# Substitutions in a nanobody against a bacterial ERCC4 domain-containing protein

The nanobody covers a helix near the end of the target chain, together with neighboring loops. The target is a bacterial ERCC4 domain-containing protein, and this surface mixes hydrophobic and charged side chains.

Target sequence: MRIIADTREQRVFTFSKYDAEVERATLPTADYSLPGFQDRVGIERKELGDLVGCLMGANRERFEKELRRLSAYELKAVVIEASMRDVADGLYRSEMKPHAVLQSVLAFQVRYGVPFLFCGDRAGAEYTTFWLLAKFMREIEMRFKTATKVQAPAKEAAA

Starting nanobody: QVQLQESGGGLVQPGGSLRLSCAASGFTFSKSVLSWVRQAPGEGREWVSSIHYKAGYTWYADSVKGRFTIARDNVKNTLYLLMDSLKSDDTAVYYCAKVVIGPGGVRFDYWGQGTQVTVSS

Computed backbone of the complex, before any changes:
């Protein structure tokens, strides 16, 4: 499976344990997508420190604009390289209280319809990113299968 | 005026190979999703394979994975289906189609007239 990693992504997943090929290209939004679906598929990767930083100050408004762009996507998620327990234990260098972090994440998930997935660690985030993309491609396959069973060819009927 | 014309069908023995072609005109071929669909005698239509206009992206039905290869030539505006290890169950009329992958579904906009493939000893 070919995966696009955004050219601005500094800590790119290699997907070395998966049947994947990474291509670097500029994405309109998010860190990972699929060729031909760059405007419909977007997976945003966040380390815990980056996530907390995005919830604070002027960064919050910028992050909300990004989530608003993602909200229109068919496949969208923020994959987090930490657990909810890591947040609750304050395992980050900001003074933002754990309750405020979790409340902001939940509020954004409801407001924008973008899932926030606490994947435990970087390996979990890579696993989740790969399989979300793979499951989307399987859904497209099923759409082809379903459509041929219910659609009659209009051109064949006319000739 | 969209046109899709299949060719390359015929009679072949089990285990044999064929290459189907679909000549396309009247639309921007290089930015279109294209599919092969087949219909066996007395049966409904079965999706076979699709190719996205990004050259690395192909989909195959489980019944043809590893035996069939979809390809496109954006210079010649031609879609191909390379069929290997043919079985009697592959006997059908094969259609090419222009498709749109929409939210929650796929729409087949235009179809060709089809080409007959018969696998028989």
């Amino acid at each position: 499976m070919r995966i696009i990693a955004d050219t601005r992504e500094q800590r790119v997943f290699t997907f070395s344990k998966y049947d994947a090929e990474v291509e670097r290209a500029t994405l309109p939004t998010a860190d990972y997508s699929l060729p031909g679906f760059q405007d419909r598929v977007g997976i945003e990767r966040k380390e815990l420190g980056d996530l907390v930083g995005c919830l604070m100050g002027a960064n919050r408004e910028r992050f909300e604009k990004e989530l608003r762009r993602l909200s229109a996507y068919e496949l969208k998620a923020v994959v987090i390289e930490a657990s909810m327990r890591d947040v609750a234990d304050g395992l980050y260098r900001s003074e933002m209280k754990p309750h405020a972090v979790l409340q902001s994440v939940l509020a954004f998930q409801v407001r924008y319809g973008v899932p926030f997935l606490f994947c435990g660690d970087r390996a979990g985030a890579e696993y989740t990113t790969f399989w979300l993309l793979a499951k989307f491609m399987r859904e497209i396959e099923m759409r082809f299968k379903t459509a041929t069973k219910v659609q009659a060819p209009a051109k064949e009927a006319a000739a | 005026q969209v046109q899709l014309q299949e060719s390359g069908g015929g009679l072949v023995q089990p285990g044999g190979s064929l290459r189907l072609s679909c000549a396309a005109s009247g639309f921007t071929f290089s930015k279109s999703v294209l599919s092969w669909v087949r219909q066996a005698p007395g049966e409904g239509r079965e999706w076979v394979s699709s190719i996205h206009y990004k050259a690395g992206y192909t989909w195959y039905a489980d019944s043809v994975k590893g035996r069939f290869t979809i390809a496109r030539d954006n210079v010649k505006n031609t879609l191909y289906l390379l069929m290997d290890s043919l079985k009697s169950d592959d006997t059908a009329v094969y259609y090419c189609a222009k498709v749109v992958i929409g939210p929650g579904g796929v729409r087949f906009d235009y179809w060709g007239q089809g080409t007959q493939v018969t696998v028989s000893s």

All structures and effects on binding here are computed rather than measured. Numbering runs sequentially along each chain, not by an antibody scheme. Substitutions are always in the binder, and each design is compared with the template, the best design so far.

## Design 1: L34M

Leu34 in CDR1 makes no steady target contact. Is L34M a gain, a loss or neutral for binding?

Prediction: Neutral, so the template stays. Met34 also lacks steady contact, which probably explains the tolerance.

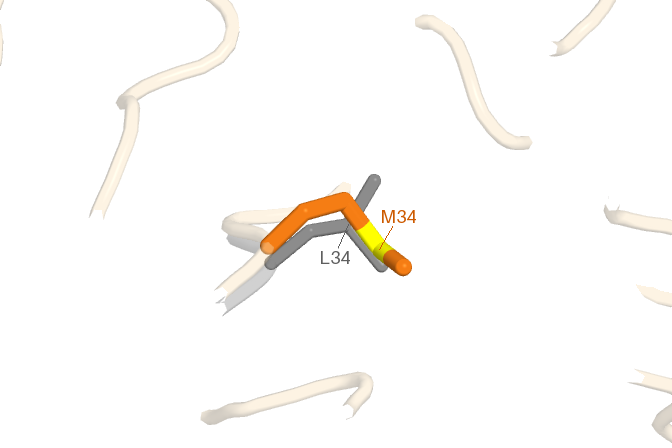
L34M, with the old side chain gray and the new orange; target residues, blue elsewhere, are too distant to appear. Throughout, dashed lines are the polar contacts of just the one model drawn; the description keeps to bonds found in a majority of the models.

## Design 2: G102Y+F108D

In CDR3, Gly102 hydrogen-bonds through its backbone to target Arg143. Phe108 rests against target Ala147 and Thr148, its backbone bonding to Gln151. Should this design bind worse than the template?

Prediction: Yes, far worse, and it is dropped. No reliable pose emerges. Placing aspartate's charge against an uncharged patch may be costly, but neither substitution is isolated.

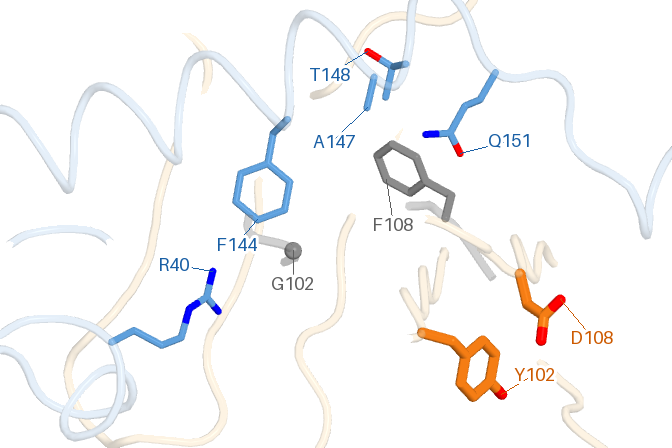
G102Y+F108D overlaid on the template's pose, near target Arg40, Ala147 and Thr148.

## Design 3: G102M+V106S

Gly102 bonds to target Arg143, while Val106 lies against target Arg143, Phe144 and Ala147. Does G102M+V106S help, hurt or leave binding unchanged?

Prediction: It hurts greatly and is set aside. The complex cannot be modelled confidently. Lost hydrophobic packing at 106 is one possible cause.

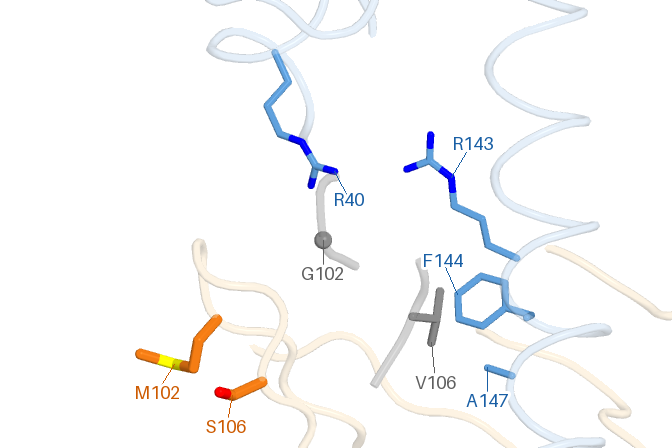
G102M+V106S overlaid on the template's pose, near target Arg143, Phe144 and Ala147.

## Design 4: V106N

Besides touching the helix, Val106 bonds through its backbone to target Gln151. Does V106N strengthen, weaken or preserve binding?

Prediction: It weakens binding sharply, by this estimate, so valine stays. There is no dependable pose to inspect, but a polar amide probably suits the nonpolar patch around target Phe144 and Ala147 poorly.

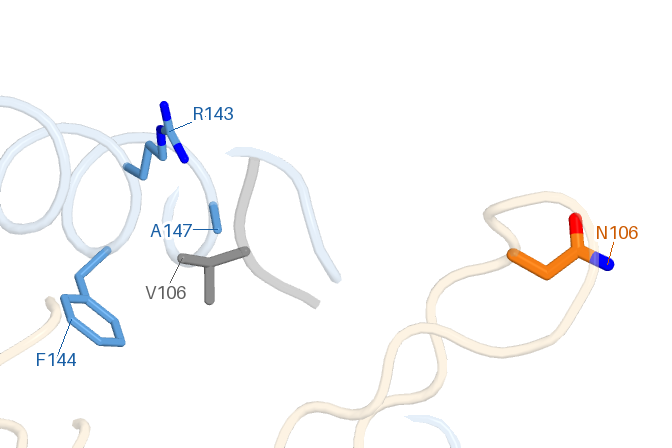
V106N overlaid on the template's pose, beside target Arg143, Phe144 and Ala147.

## Design 5: P103I+V106I

Pro103 touches target Glu74, and Val106 sits on the target helix. Is this pair a gain, a loss or neutral?

Prediction: Neutral, leaving the template unchanged. Ile106 keeps valine's contacts, suggesting room for another branched hydrophobic residue. Ile103 only grazes target Arg40 and Glu74, and binder Gly102 loses its hydrogen bond.

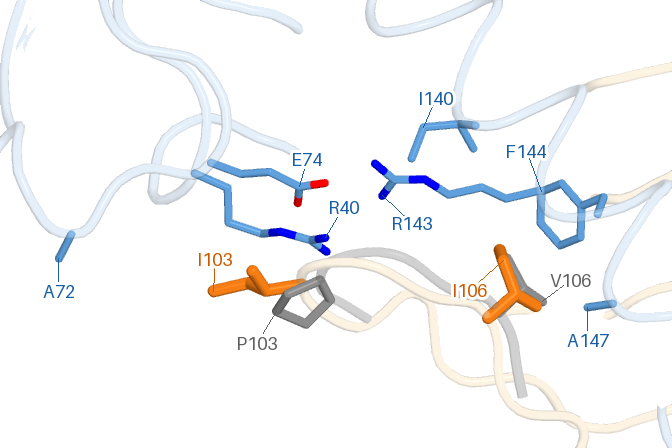
P103I+V106I with target Glu74, Arg143, Phe144 and Ala147.

## Design 6: W59M

Trp59 in CDR2 spans target Phe37, Met137, Ile140, Glu141 and Phe144, and hydrogen-bonds to the Met137 backbone. Should W59M bind worse than the template?

Prediction: Yes, worse, so tryptophan stays. Met59 still reaches the helix but loses target Phe37 and the hydrogen bond. The broad indole ring seems better able to bridge loop and helix.

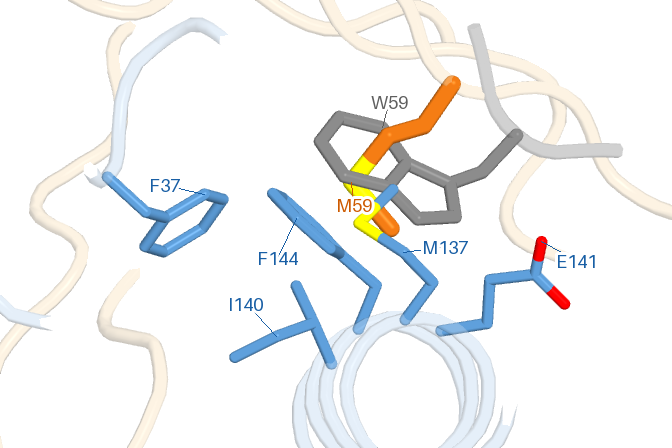
W59M among target Phe37, Met137, Ile140, Glu141 and Phe144.

## Design 7: I101V

Ile101 in CDR3 nestles against target Phe37, Ile140 and Phe144, its backbone bonding to Arg40. Is I101V helpful, harmful or neutral?

Prediction: Harmful, and it is not kept. Val101 retains all these contacts except target Phe37, so isoleucine's extra carbon probably supplies useful reach.

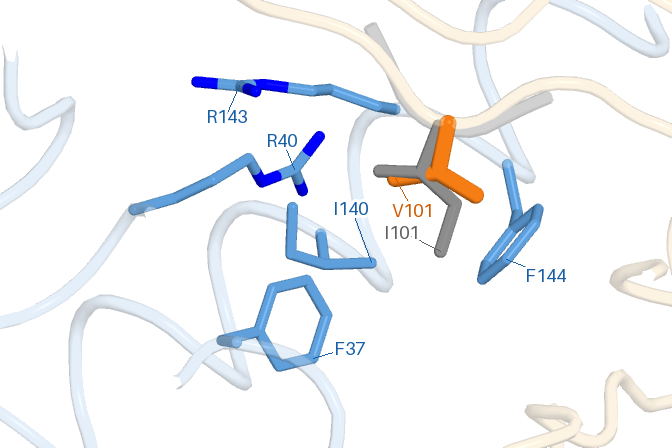
I101V beside target Phe37, Arg40, Ile140 and Phe144.

## Design 8: F108T

Phe108 covers target Ala147 and Thr148 and bonds to Gln151. Would F108T strengthen, weaken or preserve binding?

Prediction: It roughly preserves binding, and the template stands. Thr108 has no steady contact, and binder Val106 loses its bond to target Gln151. These interactions apparently contribute little.

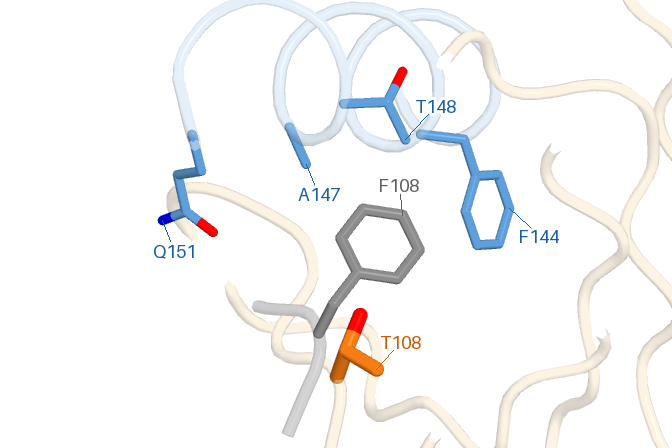
F108T near target Ala147, Thr148 and Gln151.

## Design 9: W59I+R107Q

Trp59 bridges target Phe37 and the helix, whereas Arg107 in CDR3 only brushes target Gln151. Is this design a gain, a loss or neutral?

Prediction: A large loss, so it is discarded. No trustworthy pose results. Given W59M, removing the indole is the likelier cause, although R107Q may contribute.

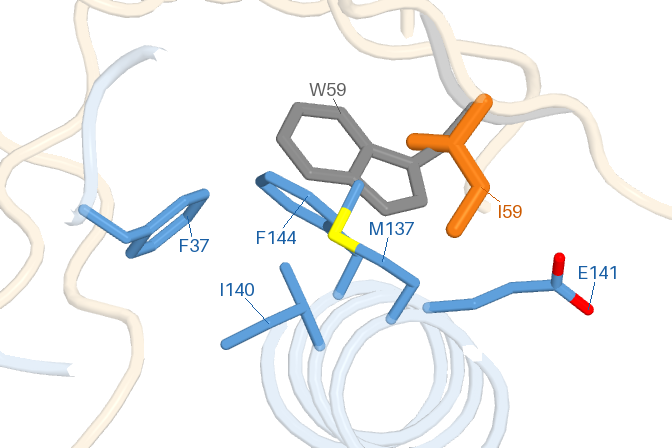
W59I overlaid on the template's pose, among target Phe37, Met137 and Phe144.

## Design 10: G102L+P103R

Gly102 bonds to target Arg143, and Pro103 leans on target Glu74. Should this pair bind worse than the template?

Prediction: No, it should bind better, and it becomes the template. Leu102 keeps the backbone bond. Arg103 contacts target Glu74 and hydrogen-bonds to the backbones of Ala72 and Tyr73, despite the nearby positive charge of target Lys76. Fuller contact with this loop may help, though neither substitution can be credited alone.

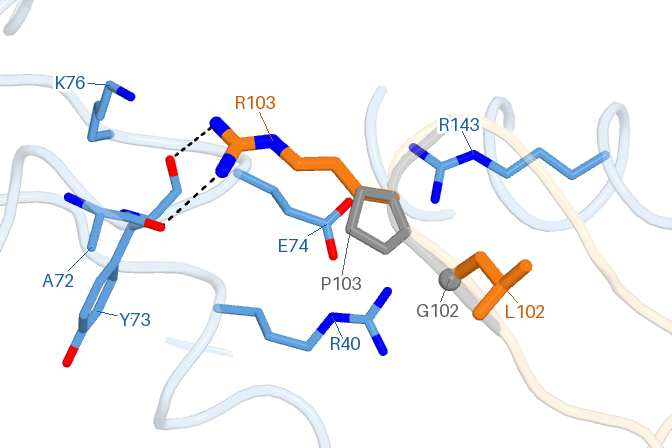
G102L+P103R with target Ala72, Tyr73, Glu74, Lys76 and Arg143.

## Design 11: S50R+G104P

Ser50 in CDR2 touches target Phe144, and Gly104 in CDR3 skims target Glu74 and Arg143. Does this pair help, hurt or make no difference?

Prediction: It hurts severely and is dropped. The binder cannot be placed confidently. Arginine may crowd target Phe144, or proline may distort CDR3.

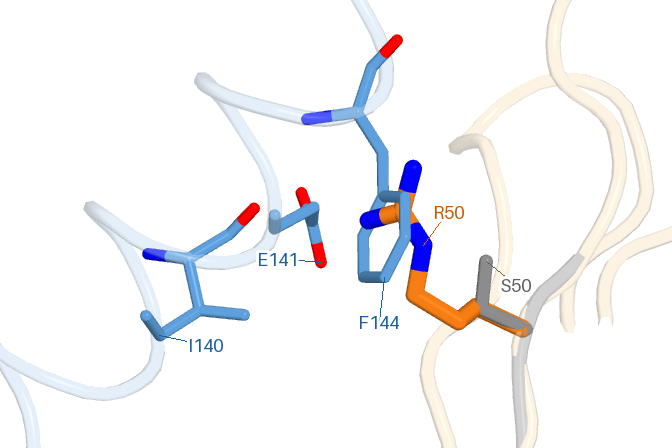
S50R overlaid on the template's pose, near target Ile140, Glu141 and Phe144.

## Design 12: Y57V

Tyr57 in CDR2 contacts target Arg2, Leu34, Pro35 and Met137, and hydrogen-bonds to the Arg2 backbone. Does Y57V strengthen, weaken or preserve binding?

Prediction: It strengthens binding, by this estimate, and is carried forward. Val57 touches only target Pro35, so local contacts do not explain the gain. Elsewhere, binder Val2 and Asp109 form backbone bonds with target Ala158 and Lys155, respectively.

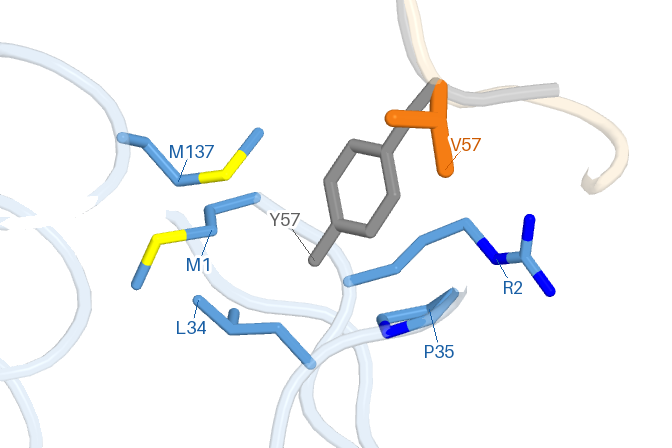
Y57V beside target Arg2, Leu34, Pro35 and Met137.

## Design 13: Y53I+V99T

Tyr53 in CDR2 has no steady contact, while Val99 in CDR3 meets target Phe144. Is this pair a gain, a loss or neutral?

Prediction: A gain, and both substitutions enter the template. Ile53 likewise lacks steady contact, and Thr99 still meets target Phe144. Other contacts shift, with binder Trp111 bonding to the backbone of target Ala152, but the cause remains unclear.

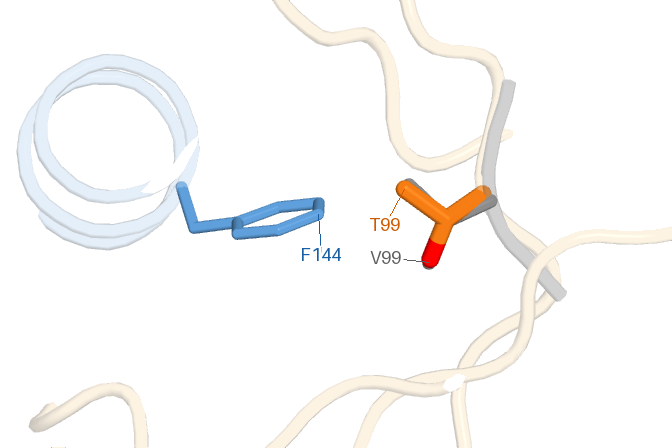
V99T beside target Phe144.

## Design 14: I101Y+R103K

Ile101 lies against target Phe37, Ile140 and Phe144, and Arg103 bonds to target Ala72 and Tyr73. Should this design bind worse than the template?

Prediction: Yes, worse, so it is not kept. Tyr101 hydrogen-bonds to target Glu74 and Arg143 but loses Phe144 and the bond to Arg40. Lys103 makes only glancing contact, and binder Leu102 loses its backbone bond. Either substitution could unsettle CDR3.

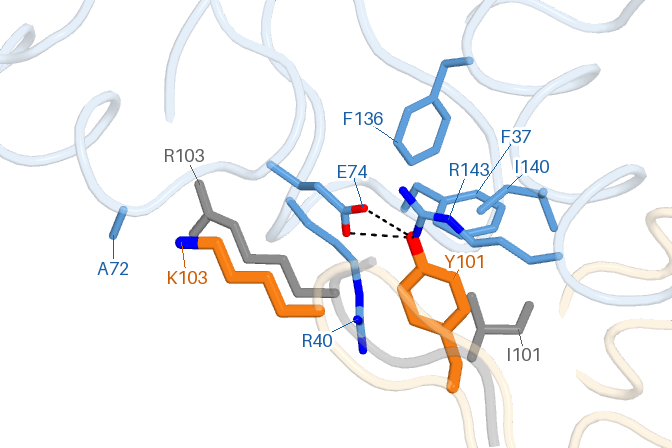
I101Y+R103K with target Phe37, Arg40, Glu74 and Arg143.

## Design 15: L102Y+R103Y

Leu102 bonds to target Arg143, while Arg103 engages target Ala72, Tyr73 and Glu74. Do tyrosines here help, hurt or make no difference?

Prediction: Little difference, so the template stays. Tyr102 keeps the backbone bond, and Tyr103 rests on target Glu74 without arginine's hydrogen bonds. A new bond from the backbone of binder Gly104 to Glu74 may compensate.

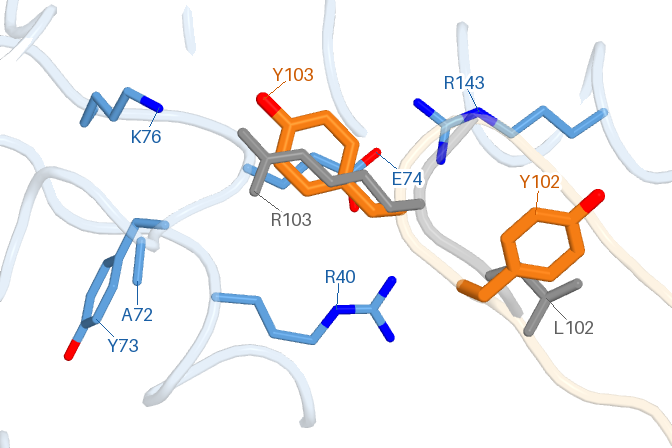
L102Y+R103Y with target Ala72, Tyr73, Glu74 and Arg143.

## Design 16: V57Y+R107E

Val57 touches target Pro35, and Arg107 grazes target Gln151. Would this pair strengthen, weaken or preserve binding?

Prediction: It weakens binding and is set aside. Tyr57 reaches target Pro35, Phe37 and Met137, while Glu107 has no steady partner. Binder Val33, Val37 and Trp47 each lose a helix contact. Tyrosine's bulk may shift the binder, consistent with Design 12, though the charge reversal could also matter.

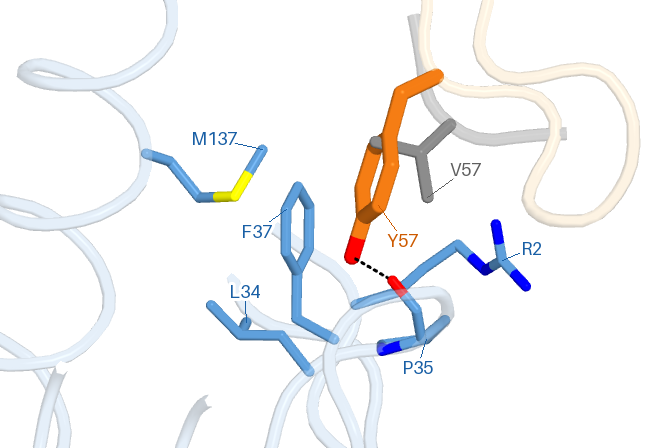
V57Y beside target Pro35, Phe37 and Met137.

## What the target favors

Design 13 is the best overall. It carries Y53I+Y57V+V99T+G102L+P103R and is predicted to bind far better than the start, with a confidently modelled interface.

Final sequence: QVQLQESGGGLVQPGGSLRLSCAASGFTFSKSVLSWVRQAPGEGREWVSSIHIKAGVTWYADSVKGRFTIARDNVKNTLYLLMDSLKSDDTAVYYCAKTVILRGGVRFDYWGQGTQVTVSS

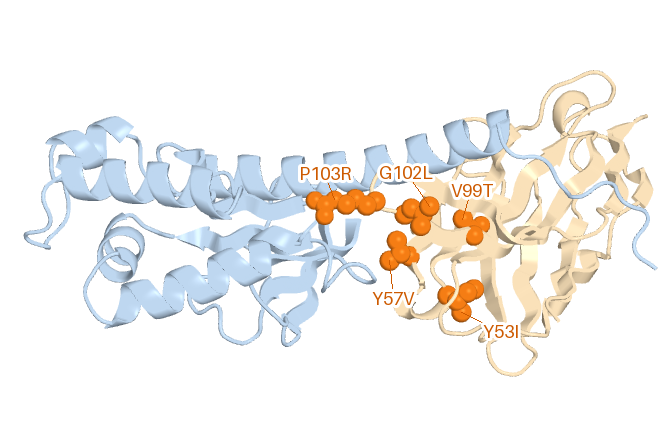
The final complex, with the target pale blue, the binder pale orange and substituted side chains as orange spheres.

The predictions favor hydrophobic coverage of target Phe37, Ile140, Phe144 and Ala147. Binder positions 59, 101 and 106 appear to carry this interface, preferring tryptophan, isoleucine and a branched nonpolar residue, respectively. Framework Trp47 also lies along the helix but is untested.

Around that core, the predictions favor valine over tyrosine at 57, Ile53 together with Thr99, and either leucine with arginine or two tyrosines at 102 and 103. Position 108 tolerates threonine. They disfavor smaller side chains at 59 or 101 and polar ones at 106. Arg50, Tyr101, Pro104, Glu107 and Asp108 in the binder also warrant caution, although each appears only alongside another substitution.